Nanobody variants against a bacterial ACT domain-containing protein

Target sequence: MPRGNMIFFTNDDKPGVIGGIGTVLGKCNVNIAGMHLGRERQGGRALALLLVDDPVRTEVIEQVRKLANILSAKVVRV

Starting nanobody (numbered sequentially, as is the target, rather than by an antibody scheme): QVQLQESGGGLVQAGGSLRLSCAASGQTDSLDLVGWFRQAPGKEREFVALISLGYEFTYYADSVQGRFTISRDNAETTVYLQMNSLKPEDTAVYYCAAVDLDEDEIYAEFNYWGQGTQVTVSS

Predicted complex (target, then binder):
Amino acid sequence: MPRGNMIFFTNDDKPGVIGGIGTVLGKCNVNIAGMHLGRERQGGRALALLLVDDPVRTEVIEQVRKLANILSAKVVRV
Amino acid sequence: QVQLQESGGGLVQAGGSLRLSCAASGQTDSLDLVGWFRQAPGKEREFVALISLGYEFTYYADSVQGRFTISRDNAETTVYLQMNSLKPEDTAVYYCAAVDLDEDEIYAEFNYWGQGTQVTVSS
Repeated sequence: MPRGNMIFFTNDDKPGVIGGIGTVLGKCNVNIAGMHLGRERQGGRALALLLVDDPVRTEVIEQVRKLANILSAKVVRV
Repeated sequence: QVQLQESGGGLVQAGGSLRLSCAASGQTDSLDLVGWFRQAPGKEREFVALISLGYEFTYYADSVQGRFTISRDNAETTVYLQMNSLKPEDTAVYYCAAVDLDEDEIYAEFNYWGQGTQVTVSS
């Protein structure tokens, strides 16, 4: 069950993109409780949902947004 | 403007099935995610399932995983929630909700909501 914070990333579907996200989150001490991925229906992009234990600070999302091949990063409160 | 209308709720015995529909109308081209939420009397609204309109992506709350399936038609105007193996604890008003994920915003929430449809599961 989502705990009120879903983090969505869209990215070009290139090798190493998910690893880059993980490295940023690891350096920011964000614990990932789950990860789910889906590909764009038409195109070469992907959507990732990350479930995290604690609210993620804006600075962390901004760092992810700076990674190569990341097209968007958003927090959706549920 | 987007309007959402749920249908398909009703009374069913435990172990039974229902299929909810969410019809979207208006400026639906910008919608990114559609989800189902539910609220039982005296409880907070909780997430049930979501589907991406642009990606091959669905996600479910643990309490419904394996029993509920979210899907959409090929015209992308109606989203469905197939509910199987229903339990009395699934009794709630079920809401369809949607969000347009603005590229410039970090925070978003489901901002379009339907009126809700009652699901009652008798023991």

All structures here are models, and every effect on binding is a prediction from scoring them, not a measurement.

Variant 1. G54D, in CDR2, leaves predicted binding about the same. The binder's Gly54 forms a backbone-to-backbone hydrogen bond with Arg41 in a target loop, whereas Asp54 only grazes target Glu40 and Arg41. Although aspartate could complement arginine, no salt bridge appears. The starting design remains the parent.

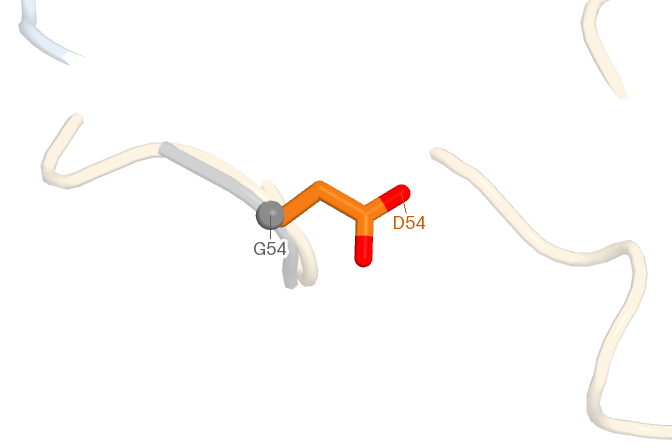
G54D, with no target residue near enough to draw; close-ups show old side chains in gray, new ones in orange and target residues in blue. These views use one predicted model apiece and draw its polar contacts as dashes; some don't hold up in repeat predictions, and the text doesn't count them.

Variant 2. L33I, Y55L, E105W and F110N together are far inferior by the score and are dropped. In the parent, Leu33 (CDR1) meets target Phe8, and Tyr55 (CDR2) lies against target Thr10, Arg39, Glu40 and Arg45 to Leu47. In CDR3, Glu105 bonds through its backbone to target Arg65 and Lys74, and Phe110 covers target Val76 and Val78. The variant cannot be placed reliably, so its contacts offer no explanation.

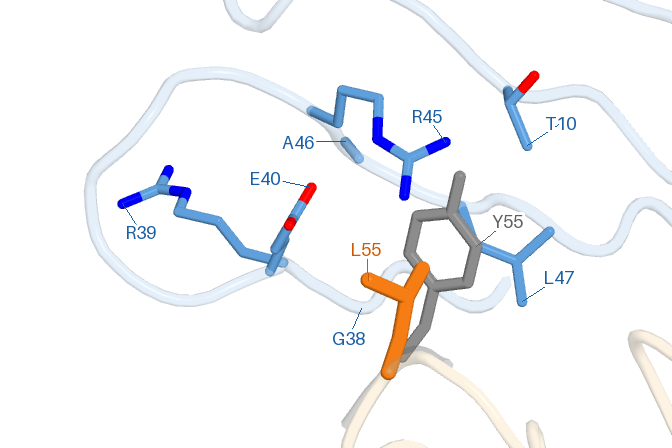
Y55L with target Thr10, Gly38 to Glu40 and Arg45 to Leu47.

Variant 3. With L33F, L53D, D102K and F110L, predicted binding is much weaker, and the parent stays. The binder's Phe33 adds target Leu47 to its Phe8 contact, but Asp53 (CDR2) makes no lasting contact and Lys102 (CDR3) loses the backbone bond to target Lys74. Leu110 only brushes target Val76 and misses Val78. Thinner cover of these valines may contribute, as may a positive charge introduced near a target lysine.

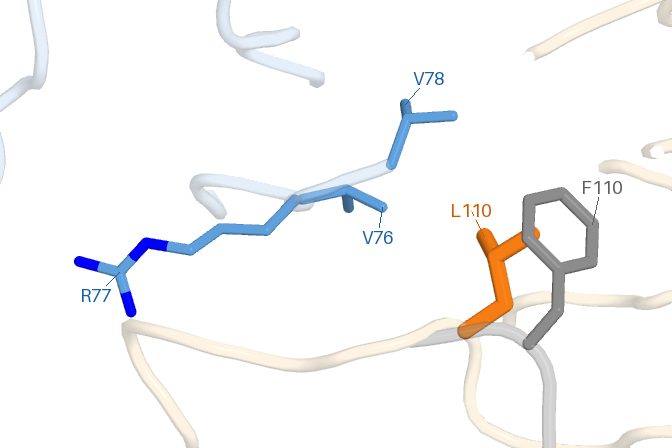
F110L with target Val76, Arg77 and Val78.

Variant 4. The set E56D, F57A, L101T and I106V is inferior by the score and is not kept. In CDR2, Asp56 loses the backbone pairing with target Arg39. Binder Phe57 spans target His36 to Gly38, Leu47 and Leu49, of which Ala57 retains only Leu47. In CDR3, Thr101 leaves target Lys74, and Val106 keeps Ile61 on the target helix but loses Thr58 and Arg65. The pose shifts, and the smaller side chains probably fill the interface less well.

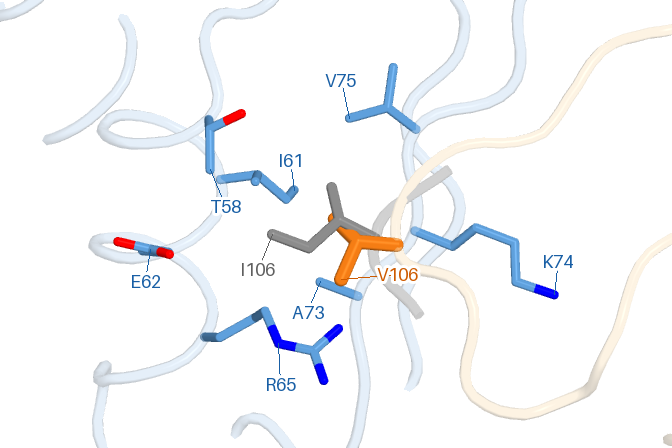
I106V with target Thr58, Ile61, Glu62, Arg65 and Ala73 to Val75.

Variant 5. L33I, Y55W, F57V and Y107W give weaker predicted binding and are set aside. The binder's Ile33 still meets target Phe8, and Trp107 (CDR3) preserves tyrosine's hydrogen bond to target Thr58. Binder Trp55 covers much of the old site but loses the backbone bond to target Arg41, while Val57 falls short of target Leu37 and Gly38. Binder Glu56 also unpairs from target Arg39, suggesting a less well seated CDR2.

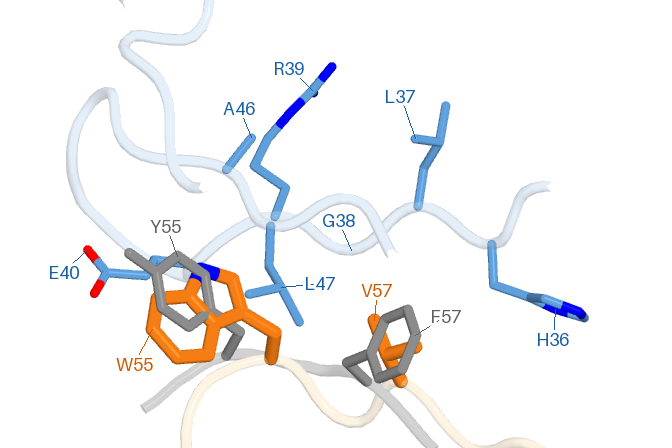
Y55W and F57V with target His36 to Glu40, Ala46 and Leu47.

Variant 6. L33W alone is inferior to the parent by the score. Binder Trp33 reaches target Leu47 as well as Phe8, but binder Phe47 loses target Met6 and binder Tyr55 loses target Arg45. The indole may be too bulky to fit without disturbing its neighbors. Leucine stays.

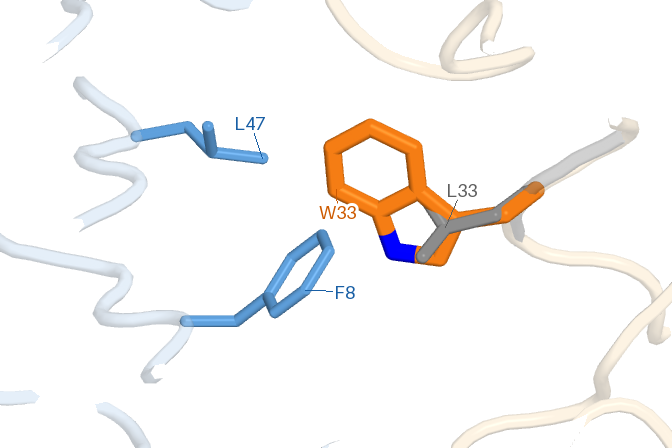
L33W with target Phe8 and Leu47.

Variant 7. L33F alone gives stronger predicted binding. Like tryptophan, binder Phe33 touches Phe8 and Leu47 on the target sheet, but without those losses nearby. Binder Phe57 now also meets target Phe8, and binder Leu53 gains a backbone bond to target Arg41. The smaller ring seems to suit this hydrophobic patch, which suggests that variant 3 suffered from its other substitutions. This becomes the parent.

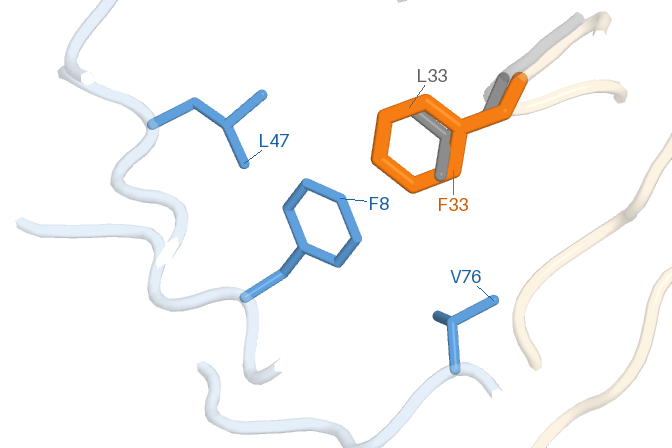
L33F with target Phe8, Leu47 and Val76.

Variant 8. F57L with L101F is about level with the parent by the score. Binder Leu57 gives up target Phe8 and Gly38 but holds His36, Leu37, Leu47 and Leu49. Binder Phe101 adds target Val76 to leucine's contact with Lys74. A loss and a gain may cancel, or both may be minor. Neither substitution is carried forward.

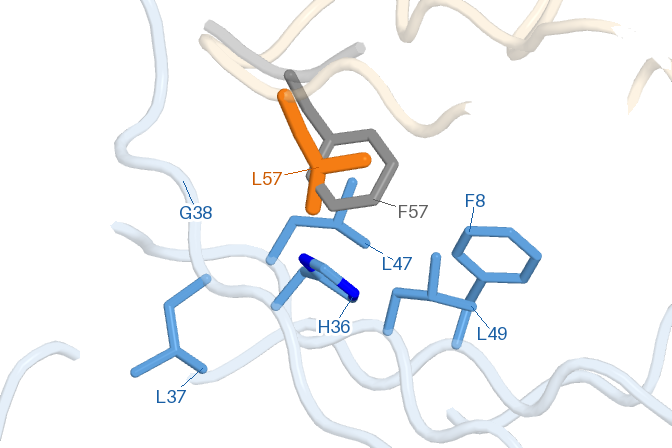
F57L with target Phe8, His36 to Gly38, Leu47 and Leu49.

Variant 9. For F57V with E105K, predicted binding is weaker, so the parent stands. Binder Val57 reaches only target Leu47 and Leu49, and binder Phe33 loses target Leu47. Binder Lys105 keeps the backbone bonds to target Arg65 and Lys74, but brings a positive charge toward these basic residues. Either the short valine or the charge reversal could be responsible.

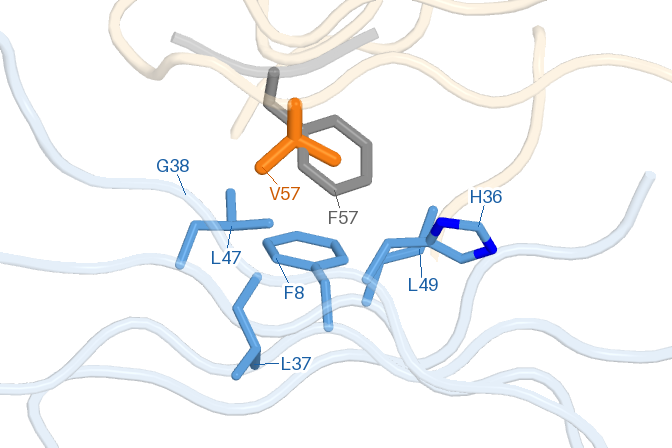
F57V with target Phe8, His36 to Gly38, Leu47 and Leu49.

Variant 10. G54D with E105A makes little difference to the score and is not adopted. This time binder Asp54 retains the backbone pairing with target Arg41. Binder Ala105 bonds to target Arg65 and Lys74 just as glutamate does. These are main-chain bonds, which may explain why the acidic side chain appears dispensable.

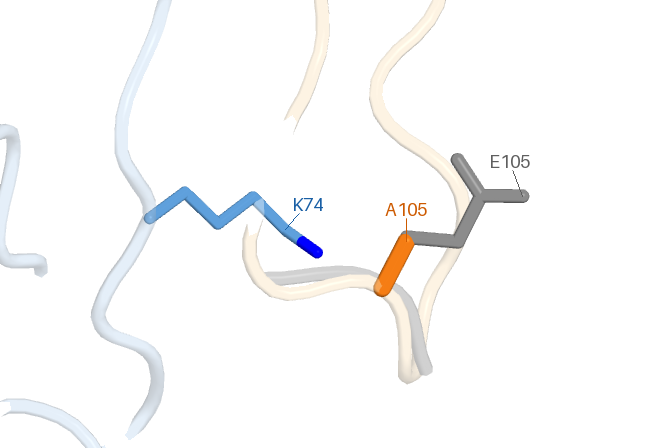
E105A with target Lys74.

Variant 11. D104G, in CDR3, leaves predicted binding essentially unchanged. Binder Asp104 only skims target Arg65 and Lys74. Gly104 gains a backbone bond to target Arg65, while binder Tyr107 loses its bond to the backbone of target Thr58. The aspartate seems to contribute little, and the parent is retained.

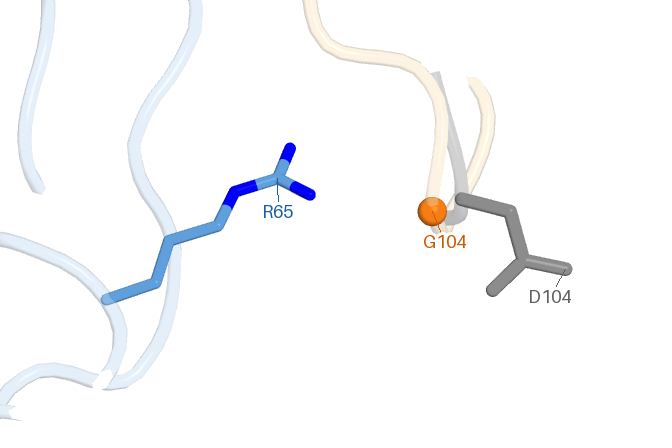
D104G with target Arg65.

Variant 12. Y55A, E105D, I106L and Y107W are far inferior by the score and are discarded. Binder Ala55 touches only target Gly38 in place of tyrosine's broad patch, and Asp105 loses its backbone bonds. Binder Leu106 stays on the target helix but leaves Thr58, and Trp107 trades bonds to the backbone of target Val56 and Thr58 for side-chain packing. Removing the ring at 55 is a plausible main cause, though it is not isolated.

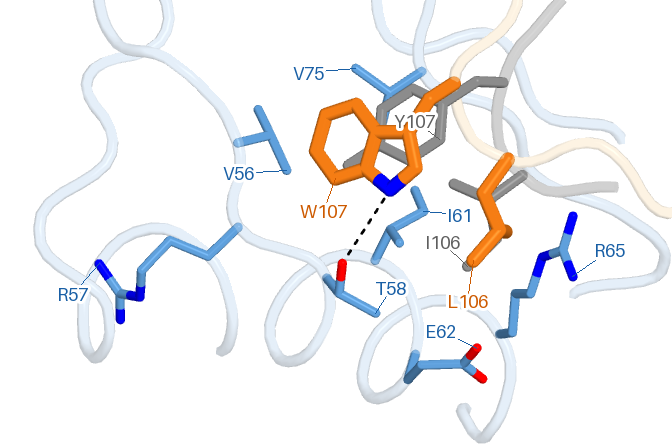
I106L and Y107W with target Val56 to Thr58, Ile61, Glu62, Arg65 and Val75.

Variant 13. G54D with F57L is superior by the score and becomes the parent. Binder Asp54 keeps the backbone pairing with target Arg41, Leu57 makes the same contacts as in variant 8, and binder Glu56 now rests against target Arg41. Each substitution has appeared before without a gain, so the pair may settle CDR2 together. The contacts do not clearly account for the improvement.

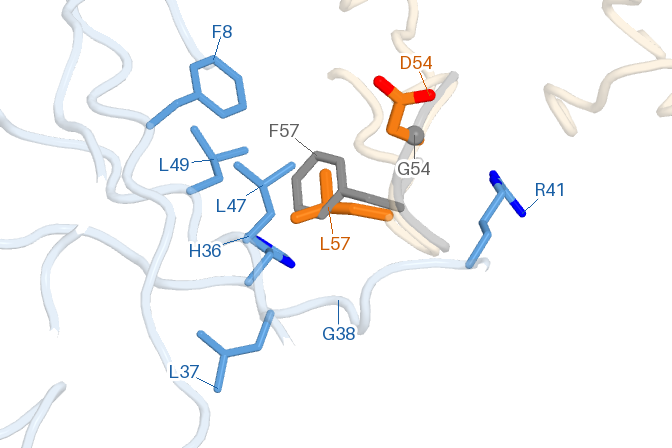
F57L and G54D with target Phe8, His36 to Gly38, Arg41, Leu47 and Leu49.

Variant 14. With Y55F and A108V, predicted binding holds steady. Binder Phe55 reproduces tyrosine's contacts, so the hydroxyl appears unnecessary. In CDR3, Val108 keeps alanine's backbone pairing with target Val75 and Arg77 and adds hydrophobic contact with Val76, without evident benefit. The parent is unchanged.

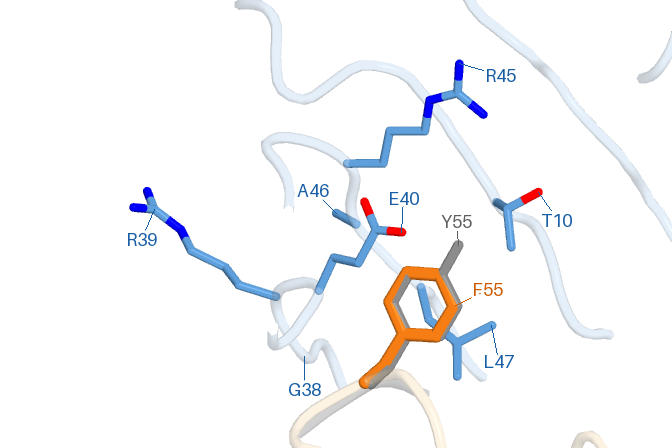
Y55F with target Thr10, Gly38 to Glu40 and Arg45 to Leu47.

Variant 15. S52T and D54E, both in CDR2, make predicted binding much weaker and are dropped. Binder Ser52 and Asp54 each bond through the backbone to target Arg41. Thr52 merely grazes target Leu47, Glu54 has no stable contact, and binder Leu53 loses its bond to target Arg41 too. Each substitution adds just one carbon, so this turn appears sensitive to side-chain shape.

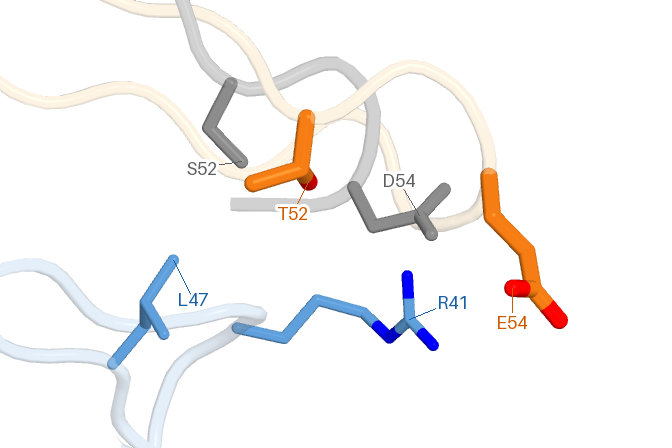
S52T and D54E with target Arg41 and Leu47.

Variant 16. E56D with L101F is inferior by the score, and the parent stays. Binder Phe101 again adds target Val76. The shorter Asp56 keeps its backbone pairing with target Arg39 but no longer lies against Arg41, and binder Ser52, Leu53 and Tyr55 all lose their bonds to that arginine. Since L101F was tolerated in variant 8, E56D is the likelier cause.

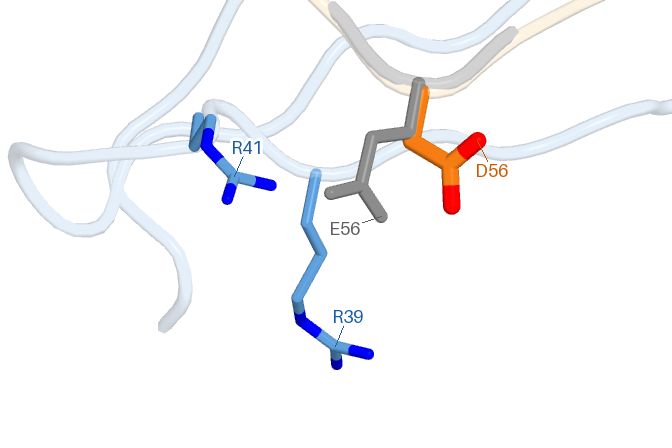
E56D with target Arg39 and Arg41.

Variant 17. Under F33I, Y55R, E103Q and Y107Q, predicted binding is far weaker, and none is kept. Binder Ile33 loses target Leu47. Binder Arg55 abandons the ring's contacts and sits near target Arg41, where repulsion is likely. In CDR3, Gln103 loses the backbone bond to target Lys74, and Gln107 retains only a bond to the backbone of target Val56. Both loops probably suffer from losing a ring.

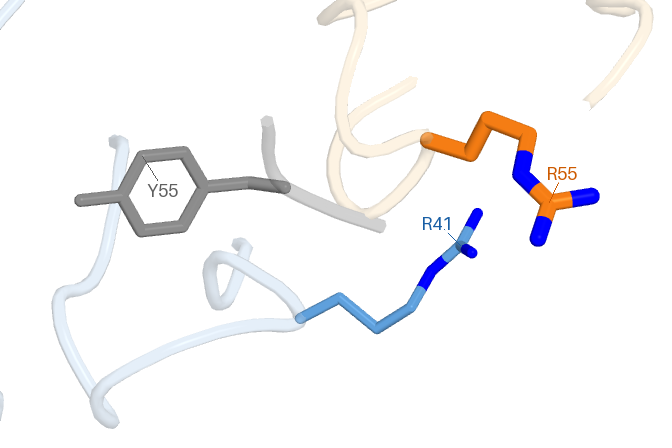
Y55R with target Arg41, the old binder laid onto the new pose.

Variant 18. F33L, Y55F, L101F and A108V together are superior by the score and become the parent. Binder Leu33 gives up target Leu47 but keeps Phe8, and Phe55 matches tyrosine's contacts. Binder Phe101 now reaches target Phe8 as well as Lys74 and Val76, while Val108 lies against the latter two. With Phe33 present, Phe101 did not reach target Phe8, so the smaller leucine may make room for it. No single substitution can be credited.

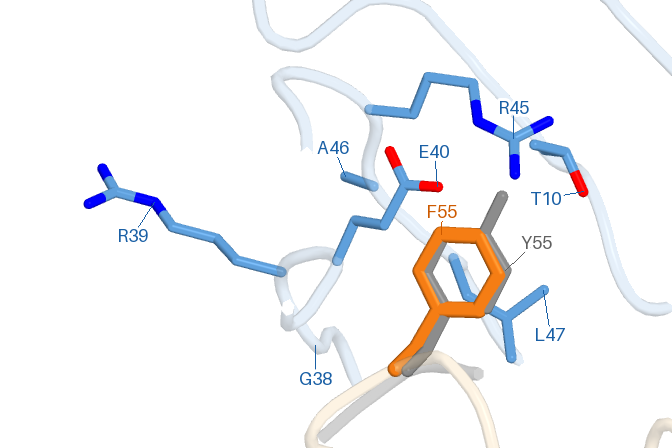
Y55F with target Thr10, Gly38 to Glu40 and Arg45 to Leu47.

Variant 19. D54G, E56D, L57F and E105K are far inferior by the score and are not carried forward. Binder Gly54, Asp56 and Lys105 keep their backbone bonds, and Phe57 regains target Phe8 and Gly38. However, Asp56 leaves target Arg41, and binder Phe47 loses target Val78. These modest changes do not explain so large a drop, though reduced negative charge against a basic surface may contribute.

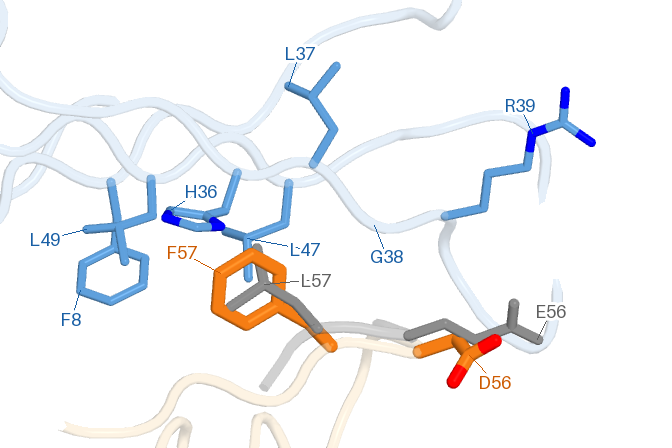
L57F and E56D with target Phe8, His36 to Arg39, Leu47 and Leu49.

The best design is variant 18, carrying G54D, Y55F, F57L, L101F and A108V relative to the start. Its interface is modelled with confidence, and its predicted binding is far stronger than the starting design's.

Final sequence: QVQLQESGGGLVQAGGSLRLSCAASGQTDSLDLVGWFRQAPGKEREFVALISLDFELTYYADSVQGRFTISRDNAETTVYLQMNSLKPEDTAVYYCAAVDFDEDEIYVEFNYWGQGTQVTVSS

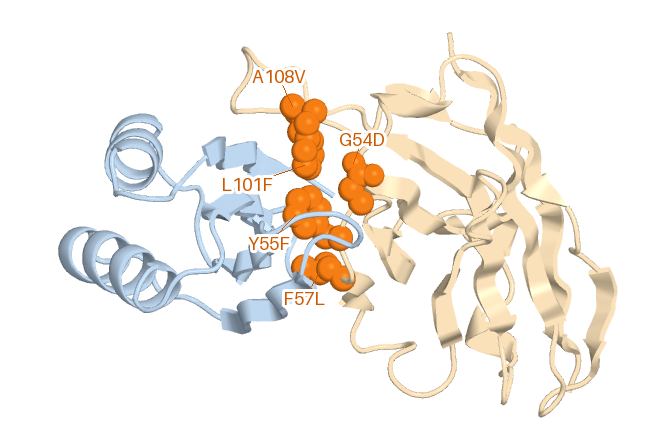
The final complex, with the target in pale blue, the binder in pale orange and side chains that differ from the start as orange spheres.

Against this target, the predictions favor hydrophobic cover of the sheet, flanked by backbone hydrogen bonds from CDR2 and CDR3. Binder position 55 suits phenylalanine or tyrosine, and 57 suits leucine or phenylalanine over target Leu47 and Leu49. Target Phe8 is well served by Phe33, or by Leu33 with Phe101 in the best design. Binder Phe47, Leu50 and Tyr59 cover target Met6 throughout the strongest designs, though they were never varied.

In CDR2, the predictions favor Ser52, Asp54 alongside Leu57, and Glu56, with the backbone bonded to target Arg39 and Arg41. In CDR3, they favor keeping Ile106 against the target helix, Tyr107 bonded to target Thr58, Phe110 over target Val76 and Val78, and the backbone of 106 and 108 paired with target Val75. Positions 104 and 105 tolerate glycine and alanine, respectively.

The predictions argue against tryptophan at binder position 33, loss of the ring at 55, alanine or valine at 57, aspartate at 56, Thr52 with Glu54, and new positive charges near target Arg41, Arg65 and Lys74. Except for Trp33, these cautions come from combined substitutions, so their individual costs remain uncertain.